The target is a SnoaL-like domain-containing protein from Actinomycetota. Its binding site combines a hydrophobic patch, formed by helix and strand residues, with loops that offer backbone groups for hydrogen bonding.

Target sequence: MSRENVEIVRRIYAAWVAGSPVESDLLDSEIEWVNPEDAVETGVRRGRGAFASVAESLGDTFGDLRVDFERFIDVGDRVVVIGTMRGHGRGSGIEIERRQGYVWTIRDGRAVRFEWFSDPGAALEAAGLDRDR

The starting design is a helical minibinder of 66 residues: MTDVEKFKIAYEELYLVLGRDEFREKMEKFAEKNVSKKTLELFKSHKGGDKESFEAFLEDLEEKEQ

In silico complex, binder last:
């Protein structure tokens, strides 16, 4: 039952909101942070250290950073999250308000992969769901 | 603060969270308010939205800010 997978993902986001490190037992040692092909910097970062570094950088970079969650969708070993990222660049003042999709892959009670998508439909499709949900 | 420095600050904030199209849109709007007309026109002449395109723009801008 993948309600536990949704709970793992919620705990990760709760740590991020609190500005706290994610509990290491929630993350696989080789967890991947995946930037999509249409990202400014595409690619994959591996490991808990790289994952933590990107998450810390987001918190340092954006004031009033939050994701307003719309949906958590449990799909086998994946959790799809649809939400709106909001915040402003602390240095530039540039405002962000973007509805996005995220895909978490969970294995043996640990997140092994995190992907973000500019288009929520792409996140749904990547998890094997219909894009028009 | 130089126009190079302004662009670097904005880039370091946005590259982690945006796709290329929104990155260009946000950077162009930021530039309209914050950098010289010459710098804005230079930015517009560099069409790409990826990391490599932005780095090429910055190199060009650094050369021209003498």
């Amino acid at each position: 039952m993948s309600r536990e997978n949704v709970e793992i993902v919620r705990r990760i986001y709760a740590a991020w909101v609190a500005g706290s490190p994610v509990e290491s037992d929630l993350l696989d040692s080789e967890i991947e942070w995946v930037n999509p092909e249409d990202a400014v910097e595409t690619g994959v970062r591996r490991g808990r250290g790289a994952f933590a570094s990107v998450a810390e950088s987001l918190g340092d970079t954006f004031g009033d950073l939050r994701v307003d969650f719309e949906r958590f969708i449990d799909v086998g070993d994946r959790v799809v999250v649809i939400g709106t990222m909001r915040g402003h660049g602390r240095g530039s003042g540039i405002e962000i308000e973007r509805r996005q999709g995220y895909v978490w892959t969970i294995r043996d009670g640990r997140a092994v992969r995190f992907e973000w998508f500019s288009d929520p439909g792409a996140a749904l499709e990547a998890a094997g769901l219909d894009r028009d949900r | 603060m130089t126009d190079v420095e302004k662009f670097k600050i904005a880039y370091e904030e946005l590259y982690l969270v945006l796709g290329r199209d929104e990155f260009r849109e946000k950077m162009e709007k930021f530039a309209e308010k914050n950098v010289s007309k010459k710098t804005l026109e230079l930015f517009k002449s560099h069409k790409g939205g990826d990391k490599e395109s932005f780095e090429a723009f910055l190199e060009d801008l650094e050369e021209k800010e003498q």

Every structure and binding effect described here is computed, with nothing measured in the lab.

The binder meets the target mainly through its first two helices and the loop between them. Each variant is compared with the reference, the best design so far, which is initially the starting design.

## Variant 1: positions 20 and 59

The replacements are R to K at position 20 and E to A at position 59. Binder R20, in helix 2, hydrogen-bonds to the backbone of target E37, D38 and A39, while binder E59 has no lasting contact.

The modelled interaction is essentially unchanged, and the reference stays. Lysine keeps the bonds to target E37 and D38, suggesting that another long, positive side chain suits this acidic loop.

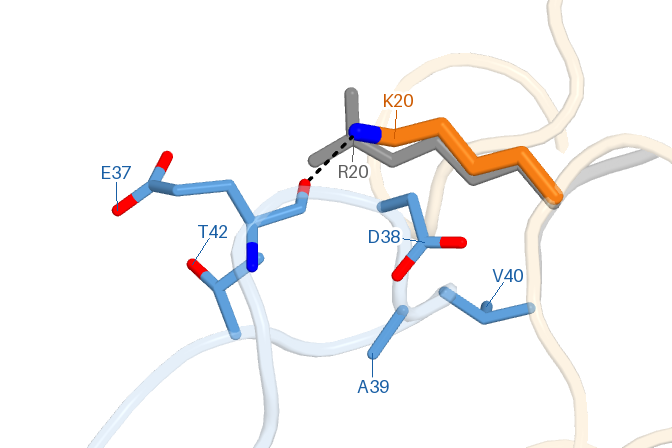
R to K at position 20 beside target E37, D38 and A39, with the old side chain gray, the new one orange and target residues blue. Only one of the repeated predictions is pictured each time, with dashes for its possible hydrogen bonds; only those that persist from model to model count as bonds in the text.

## Variant 2: positions 13 and 17

This variant pairs E to Y at position 13 with V to I at position 17. Binder E13, in helix 1, hydrogen-bonds to target G91 and S92. V17, in the binder's loop, rests against target F62 and M85.

The calculation strongly disfavors the pair. Isoleucine adds hydrophobic contacts, but tyrosine lies against target S57 and T61 without the loop hydrogen bonds, probably the more costly change.

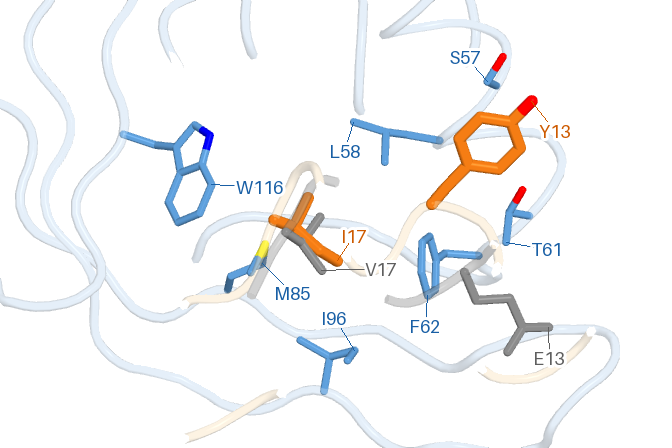
E to Y at position 13 and V to I at position 17, with target S57, T61, F62 and M85.

## Variant 3: positions 20 and 23

Helix 2 takes R to N at position 20 and F to L at position 23. The arginine holds the target's acidic loop, and the phenylalanine touches target V40.

The modelled interaction gets much weaker. Leucine still reaches V40, but asparagine loses the bonds to target E37 and A39, perhaps because it is too short. Binder K51 also loses its backbone bond to target V40.

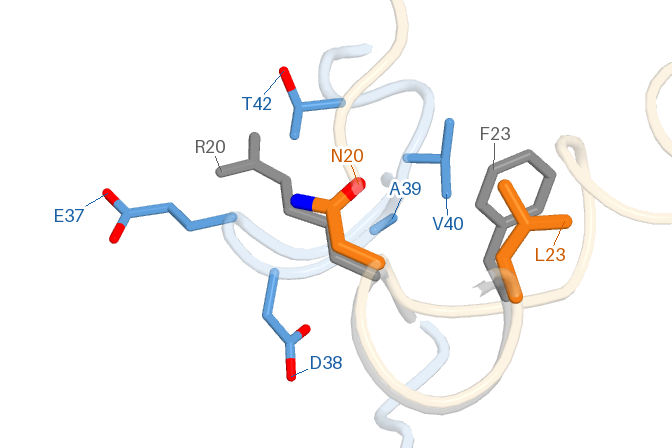
R to N at position 20 and F to L at position 23, near target E37 through V40.

## Variant 4: positions 9, 15 and 20

Here the binder carries I to A at position 9, Y to V at position 15 and R to S at position 20. I9 touches target G91, Y15 covers target V40 and E41, and R20 bonds to the acidic loop.

This combination is heavily disfavored by the calculation. Valine keeps its neighbors, but alanine loses steady contact and serine misses target E37. Shorter reach at several positions may share the blame.

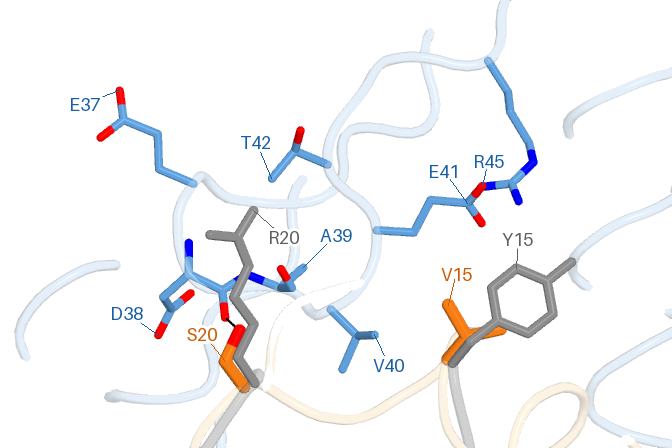
R to S at position 20 and Y to V at position 15, along target E37 through T42.

## Variant 5: positions 14 and 22

Next come L to F at position 14 and E to S at position 22. Binder L14 sits against target I94, and binder E22 forms a salt bridge with target R98.

Predicted binding is much weaker. Although phenylalanine adds target F62 and I96 as neighbors, serine only grazes R98. The lost salt bridge, crowding by the ring, or both could be responsible.

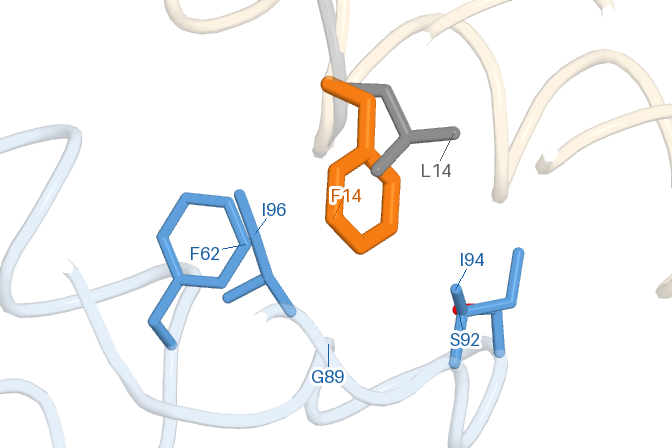
L to F at position 14 among target F62, I94 and I96.

## Variant 6: positions 17, 18 and 26

The replacements are V to A at position 17, L to M at position 18 and K to R at position 26. V17 touches target F62 and M85, L18 touches target I96, and K26 lies along target I94 while bonding to the E95 backbone.

The modelled interaction weakens. Backbone bonds appear to target R98 and V40, and arginine keeps the E95 bond. Positions 17 and 18 both give up their hydrophobic contacts, however, which plausibly outweighs those gains.

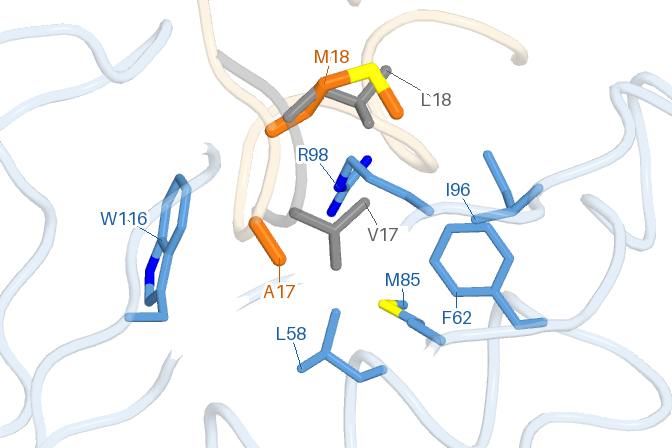
V to A at position 17 and L to M at position 18, with target F62, M85, I96 and R98.

## Variant 7: positions 16, 18 and 30

This variant combines L to F at positions 16 and 18 with F to I at position 30. The binder's leucines contact target V54, L58 and I96, and its F30 covers target S92 and I94.

The calculation disfavors it by a wide margin. Binder F16 now reaches target W33, N35 and R45, F18 adds target R98, and I30 loses target S92. Contacts elsewhere disappear too, suggesting that the bulkier loop disturbs the fit.

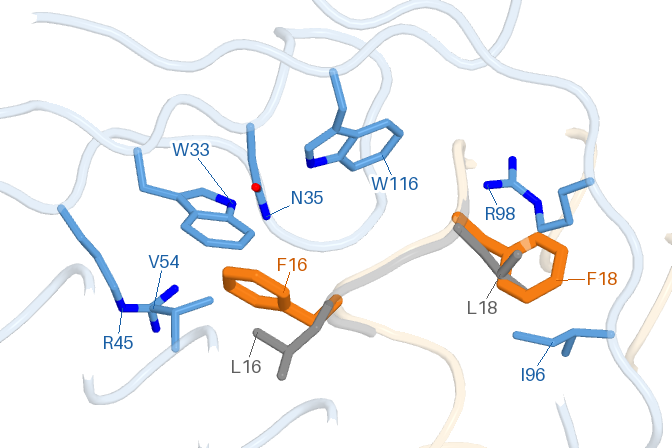
L to F at positions 16 and 18, near target W33, N35, R45, I96 and R98.

## Variant 8: positions 13, 17 and 24

The binder receives E to D at position 13, V to T at position 17 and R to K at position 24. E13 bonds to target G91 and S92, V17 meets target F62 and M85, and R24 has no steady partner.

The computed result is about level, so the reference is retained. Aspartate preserves the loop hydrogen bonds, and threonine, shaped much like valine, touches target L58 and M85. Both appear to be workable substitutes.

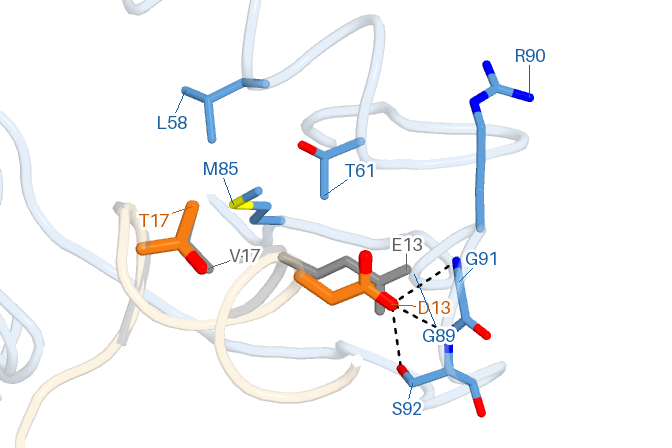
E to D at position 13 and V to T at position 17, with target L58, M85, G91 and S92.

## Variant 9: positions 20 and 26

R to E at position 20 accompanies K to R at position 26. The original side chains bond to the target backbone, R20 at E37 and A39, and K26 at E95.

Modelled binding gets weaker. Binder R26 switches its bond to target E97, while E20 retains only the backbone pairing with target D38. A negative charge beside the acidic loop is a likely liability.

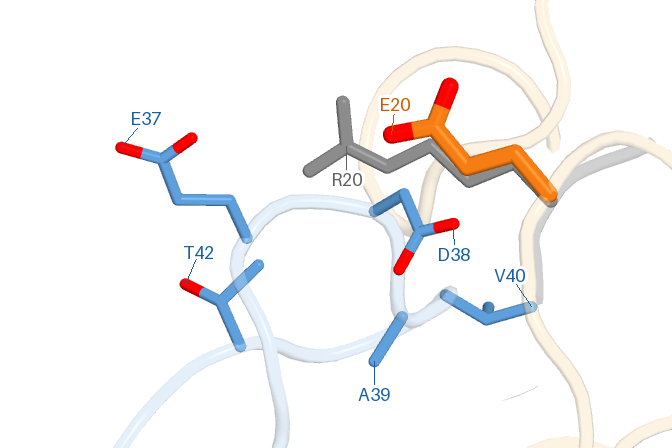
R to E at position 20 beside target E37, D38 and A39.

## Variant 10: positions 10 and 17

The replacements are A to L at position 10 and V to N at position 17. The alanine just brushes target S92 and I94, and the valine contacts target F62 and M85.

A much weaker modelled interaction results. Leucine reaches target I94, but binder F30 loses it. Asparagine leaves F62 and M85 for target W116, perhaps because its amide suits the hydrophobic patch poorly.

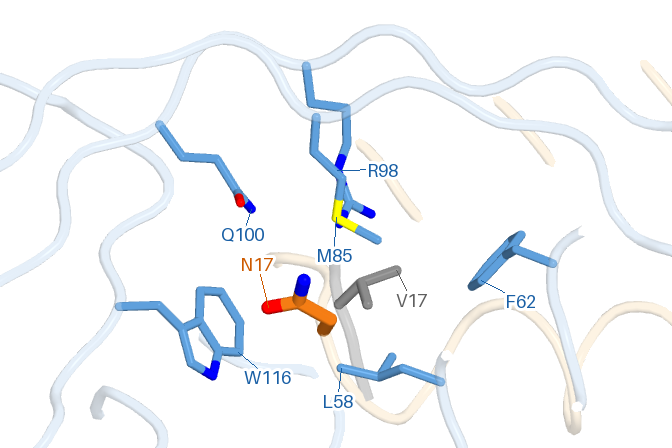
V to N at position 17, with target F62, M85, R98, Q100 and W116.

## Variant 11: positions 4 and 22

This variant pairs V to A at position 4 with E to Y at position 22. Binder V4 has no lasting contact, while E22 makes the salt bridge to target R98.

The calculation favors it, and both replacements enter the reference. Tyrosine lies against target I96 and R98 and hydrogen-bonds to the E97 backbone. Since A4 has no steady contact either, the tyrosine is the likelier source of the gain.

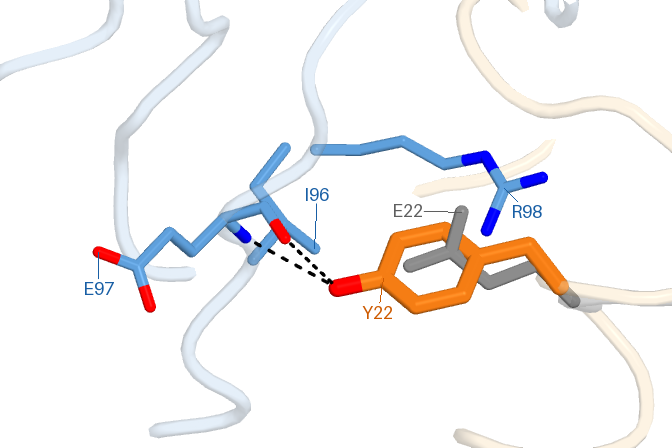
E to Y at position 22 beside target I96, E97 and R98.

## Variant 12: positions 13, 14 and 22

Here the changes are E to L at position 13, L to F at position 14 and Y to F at position 22. In the reference, E13 bonds to target R90, G91 and S92, L14 touches target F62 and I94, and Y22 bonds to target E97.

The modelled interaction weakens sharply. All the new side chains find contacts, but binder L13 and F22 lack the polar groups that made those hydrogen bonds, which probably contributes.

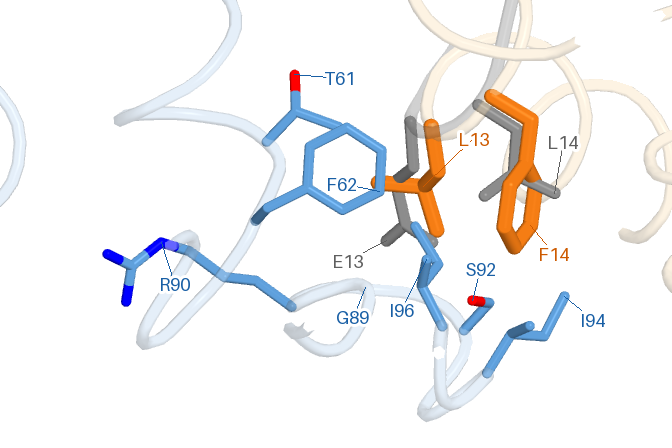
E to L at position 13 and L to F at position 14, with target T61, F62, I94 and I96.

## Variant 13: positions 13, 17 and 26

The binder takes E to Y at position 13, V to A at position 17 and K to R at position 26. E13 holds the target's S92 loop, V17 meets target L58, F62 and M85, and K26 contacts target I94 and E95.

The set is strongly disfavored by the calculation. Arginine preserves lysine's contacts, so suspicion falls on tyrosine, which keeps only target T61, and alanine, which keeps only target M85.

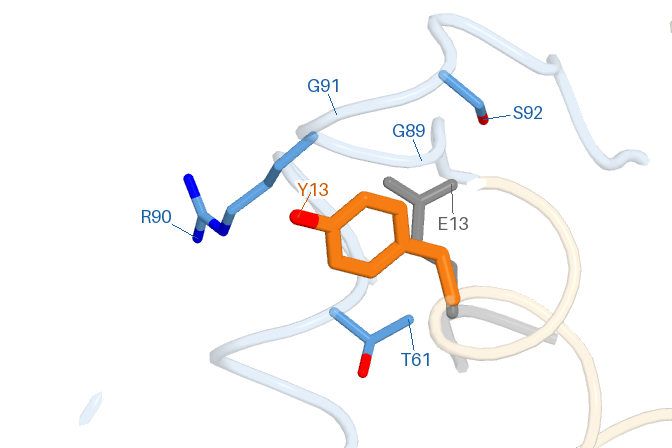
E to Y at position 13 near target T61 and G89 through S92.

## Variant 14: positions 10, 14 and 22

This variant has A to Y at position 10, L to F at position 14 and Y to N at position 22. A10 skims target S92 and I94, L14 contacts target F62 and I94, and Y22 spans target I96 through R98.

Predicted binding falls steeply. Asparagine retains only R98, and both new rings press on I94. Lost strand coverage and crowding are both plausible causes.

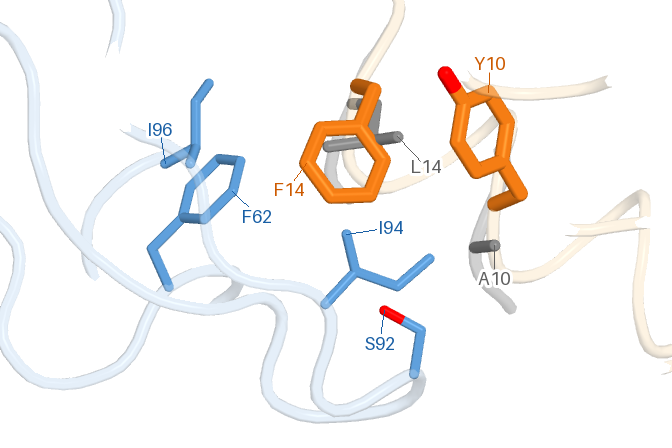
A to Y at position 10 and L to F at position 14, around target F62, I94 and I96.

## Variant 15: positions 13 and 15

E to L at position 13 comes with Y to F at position 15. The glutamate bonds to the target's S92 loop, and the tyrosine covers target V40 and E41.

The modelled interaction becomes far weaker. Leucine touches target T61 and F62 without any hydrogen bonds, and phenylalanine hardly reaches E41. As with earlier variants, the missing carboxylate is the leading suspect.

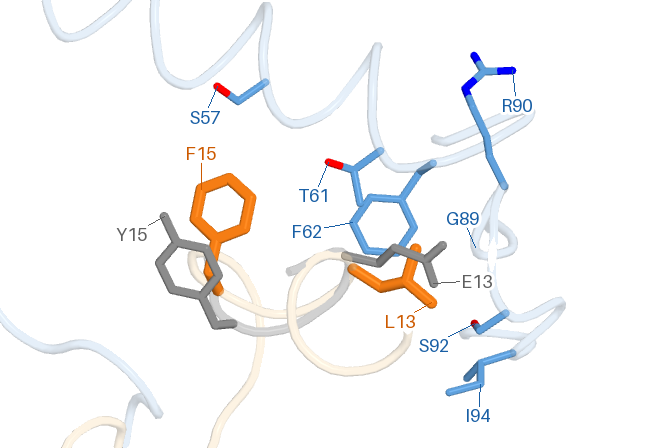
E to L at position 13 and Y to F at position 15, with target T61, F62 and S92.

## Variant 16: positions 12, 23 and 30

The replacements are E to L at position 12, F to V at position 23 and F to Q at position 30. E12 grazes target T61, F23 touches target V40, and F30 covers target S92 and I94.

The calculation disfavors this variant. The same neighbors remain, and glutamine even bonds to the S92 backbone, so these contacts offer no clear explanation. Losing the broad aromatic surfaces may matter.

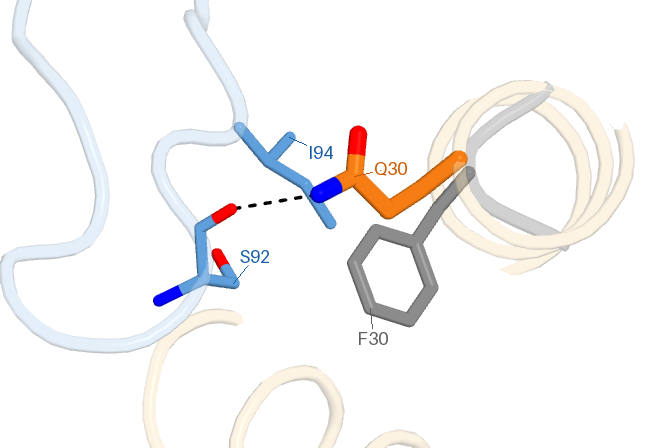
F to Q at position 30 beside target S92 and I94.

## Variant 17: positions 13, 15 and 17

This variant combines E to D at position 13, Y to F at position 15 and V to T at position 17. E13 bonds to the target's S92 loop, Y15 touches target V40 and E41, and V17 meets target L58, F62 and M85.

The modelled interaction gets stronger, and all three replacements are carried forward. Aspartate keeps the bonds to G91 and S92, phenylalanine contacts E41, and threonine retains valine's neighbors. The contacts do not clearly explain the gain. Binder D13 and T17 brought no net change in variant 8, so F15 or the presence of Y22 may make the difference.

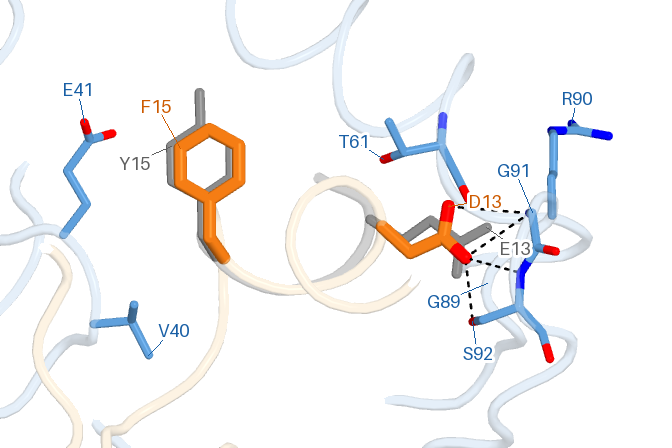
E to D at position 13 and Y to F at position 15, with target V40, E41, G91 and S92.

## Variant 18: positions 13 and 14

The binder receives D to I at position 13 and L to F at position 14. The aspartate bonds to target G91 and S92, and the leucine touches target F62 and I94.

The pair is heavily disfavored by the calculation. Isoleucine trades the hydrogen bonds for contact with F62 and I94, while phenylalanine shifts from F62 to target I96. Added hydrophobic surface again seems a poor exchange for the polar anchor.

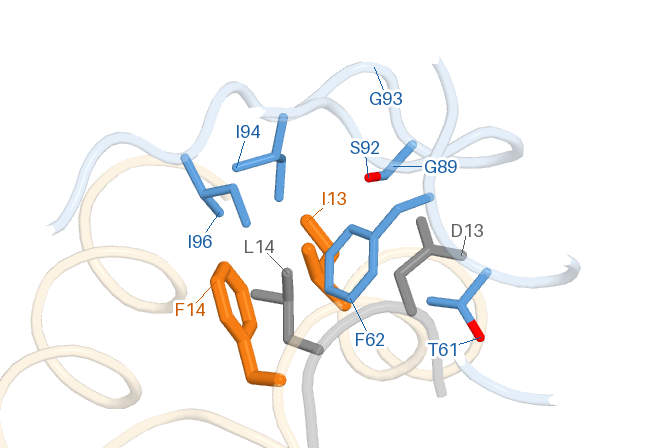
D to I at position 13 and L to F at position 14, among target F62, S92, I94 and I96.

## What the target wants

The best design is variant 17, which the calculation favors by a large margin over the start. It carries V to A at position 4, E to D at position 13, Y to F at position 15, V to T at position 17 and E to Y at position 22.

Final sequence: MTDAEKFKIAYEDLFLTLGRDYFREKMEKFAEKNVSKKTLELFKSHKGGDKESFEAFLEDLEEKEQ

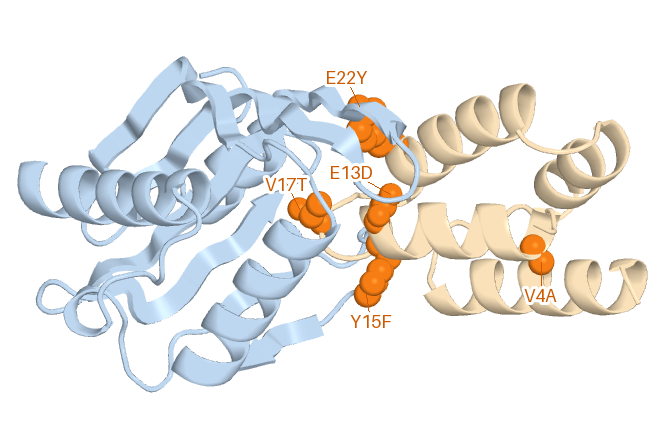
The final complex, with the target pale blue, the binder pale orange and side chains that differ from the start as orange spheres.

The predictions favor a polar anchor on each of two target loops. At binder position 13, aspartate or glutamate bonds to target G91 and S92. At position 20, arginine or lysine reaches the backbone of the acidic loop around target E37. Tyrosine appears to suit position 22, where it both covers the target strand and bonds to its backbone.

Over the hydrophobic patch, the calculation prefers moderate size: leucines at binder positions 14, 16 and 18, and valine or threonine at 17. The best design also has phenylalanines at 15, 23 and 30, along with K26 bonded to the backbone of target E95 and K51 paired with target E41.

The predictions argue against hydrophobic or aromatic residues at 13, short or acidic ones at 20, alanine or asparagine at 17, small polar ones at 22, and phenylalanine in place of those leucines. Because every variant changes several residues, these preferences are inferences. Together, they favor keeping the hydrogen bonds to the target backbone over simply adding hydrophobic contact.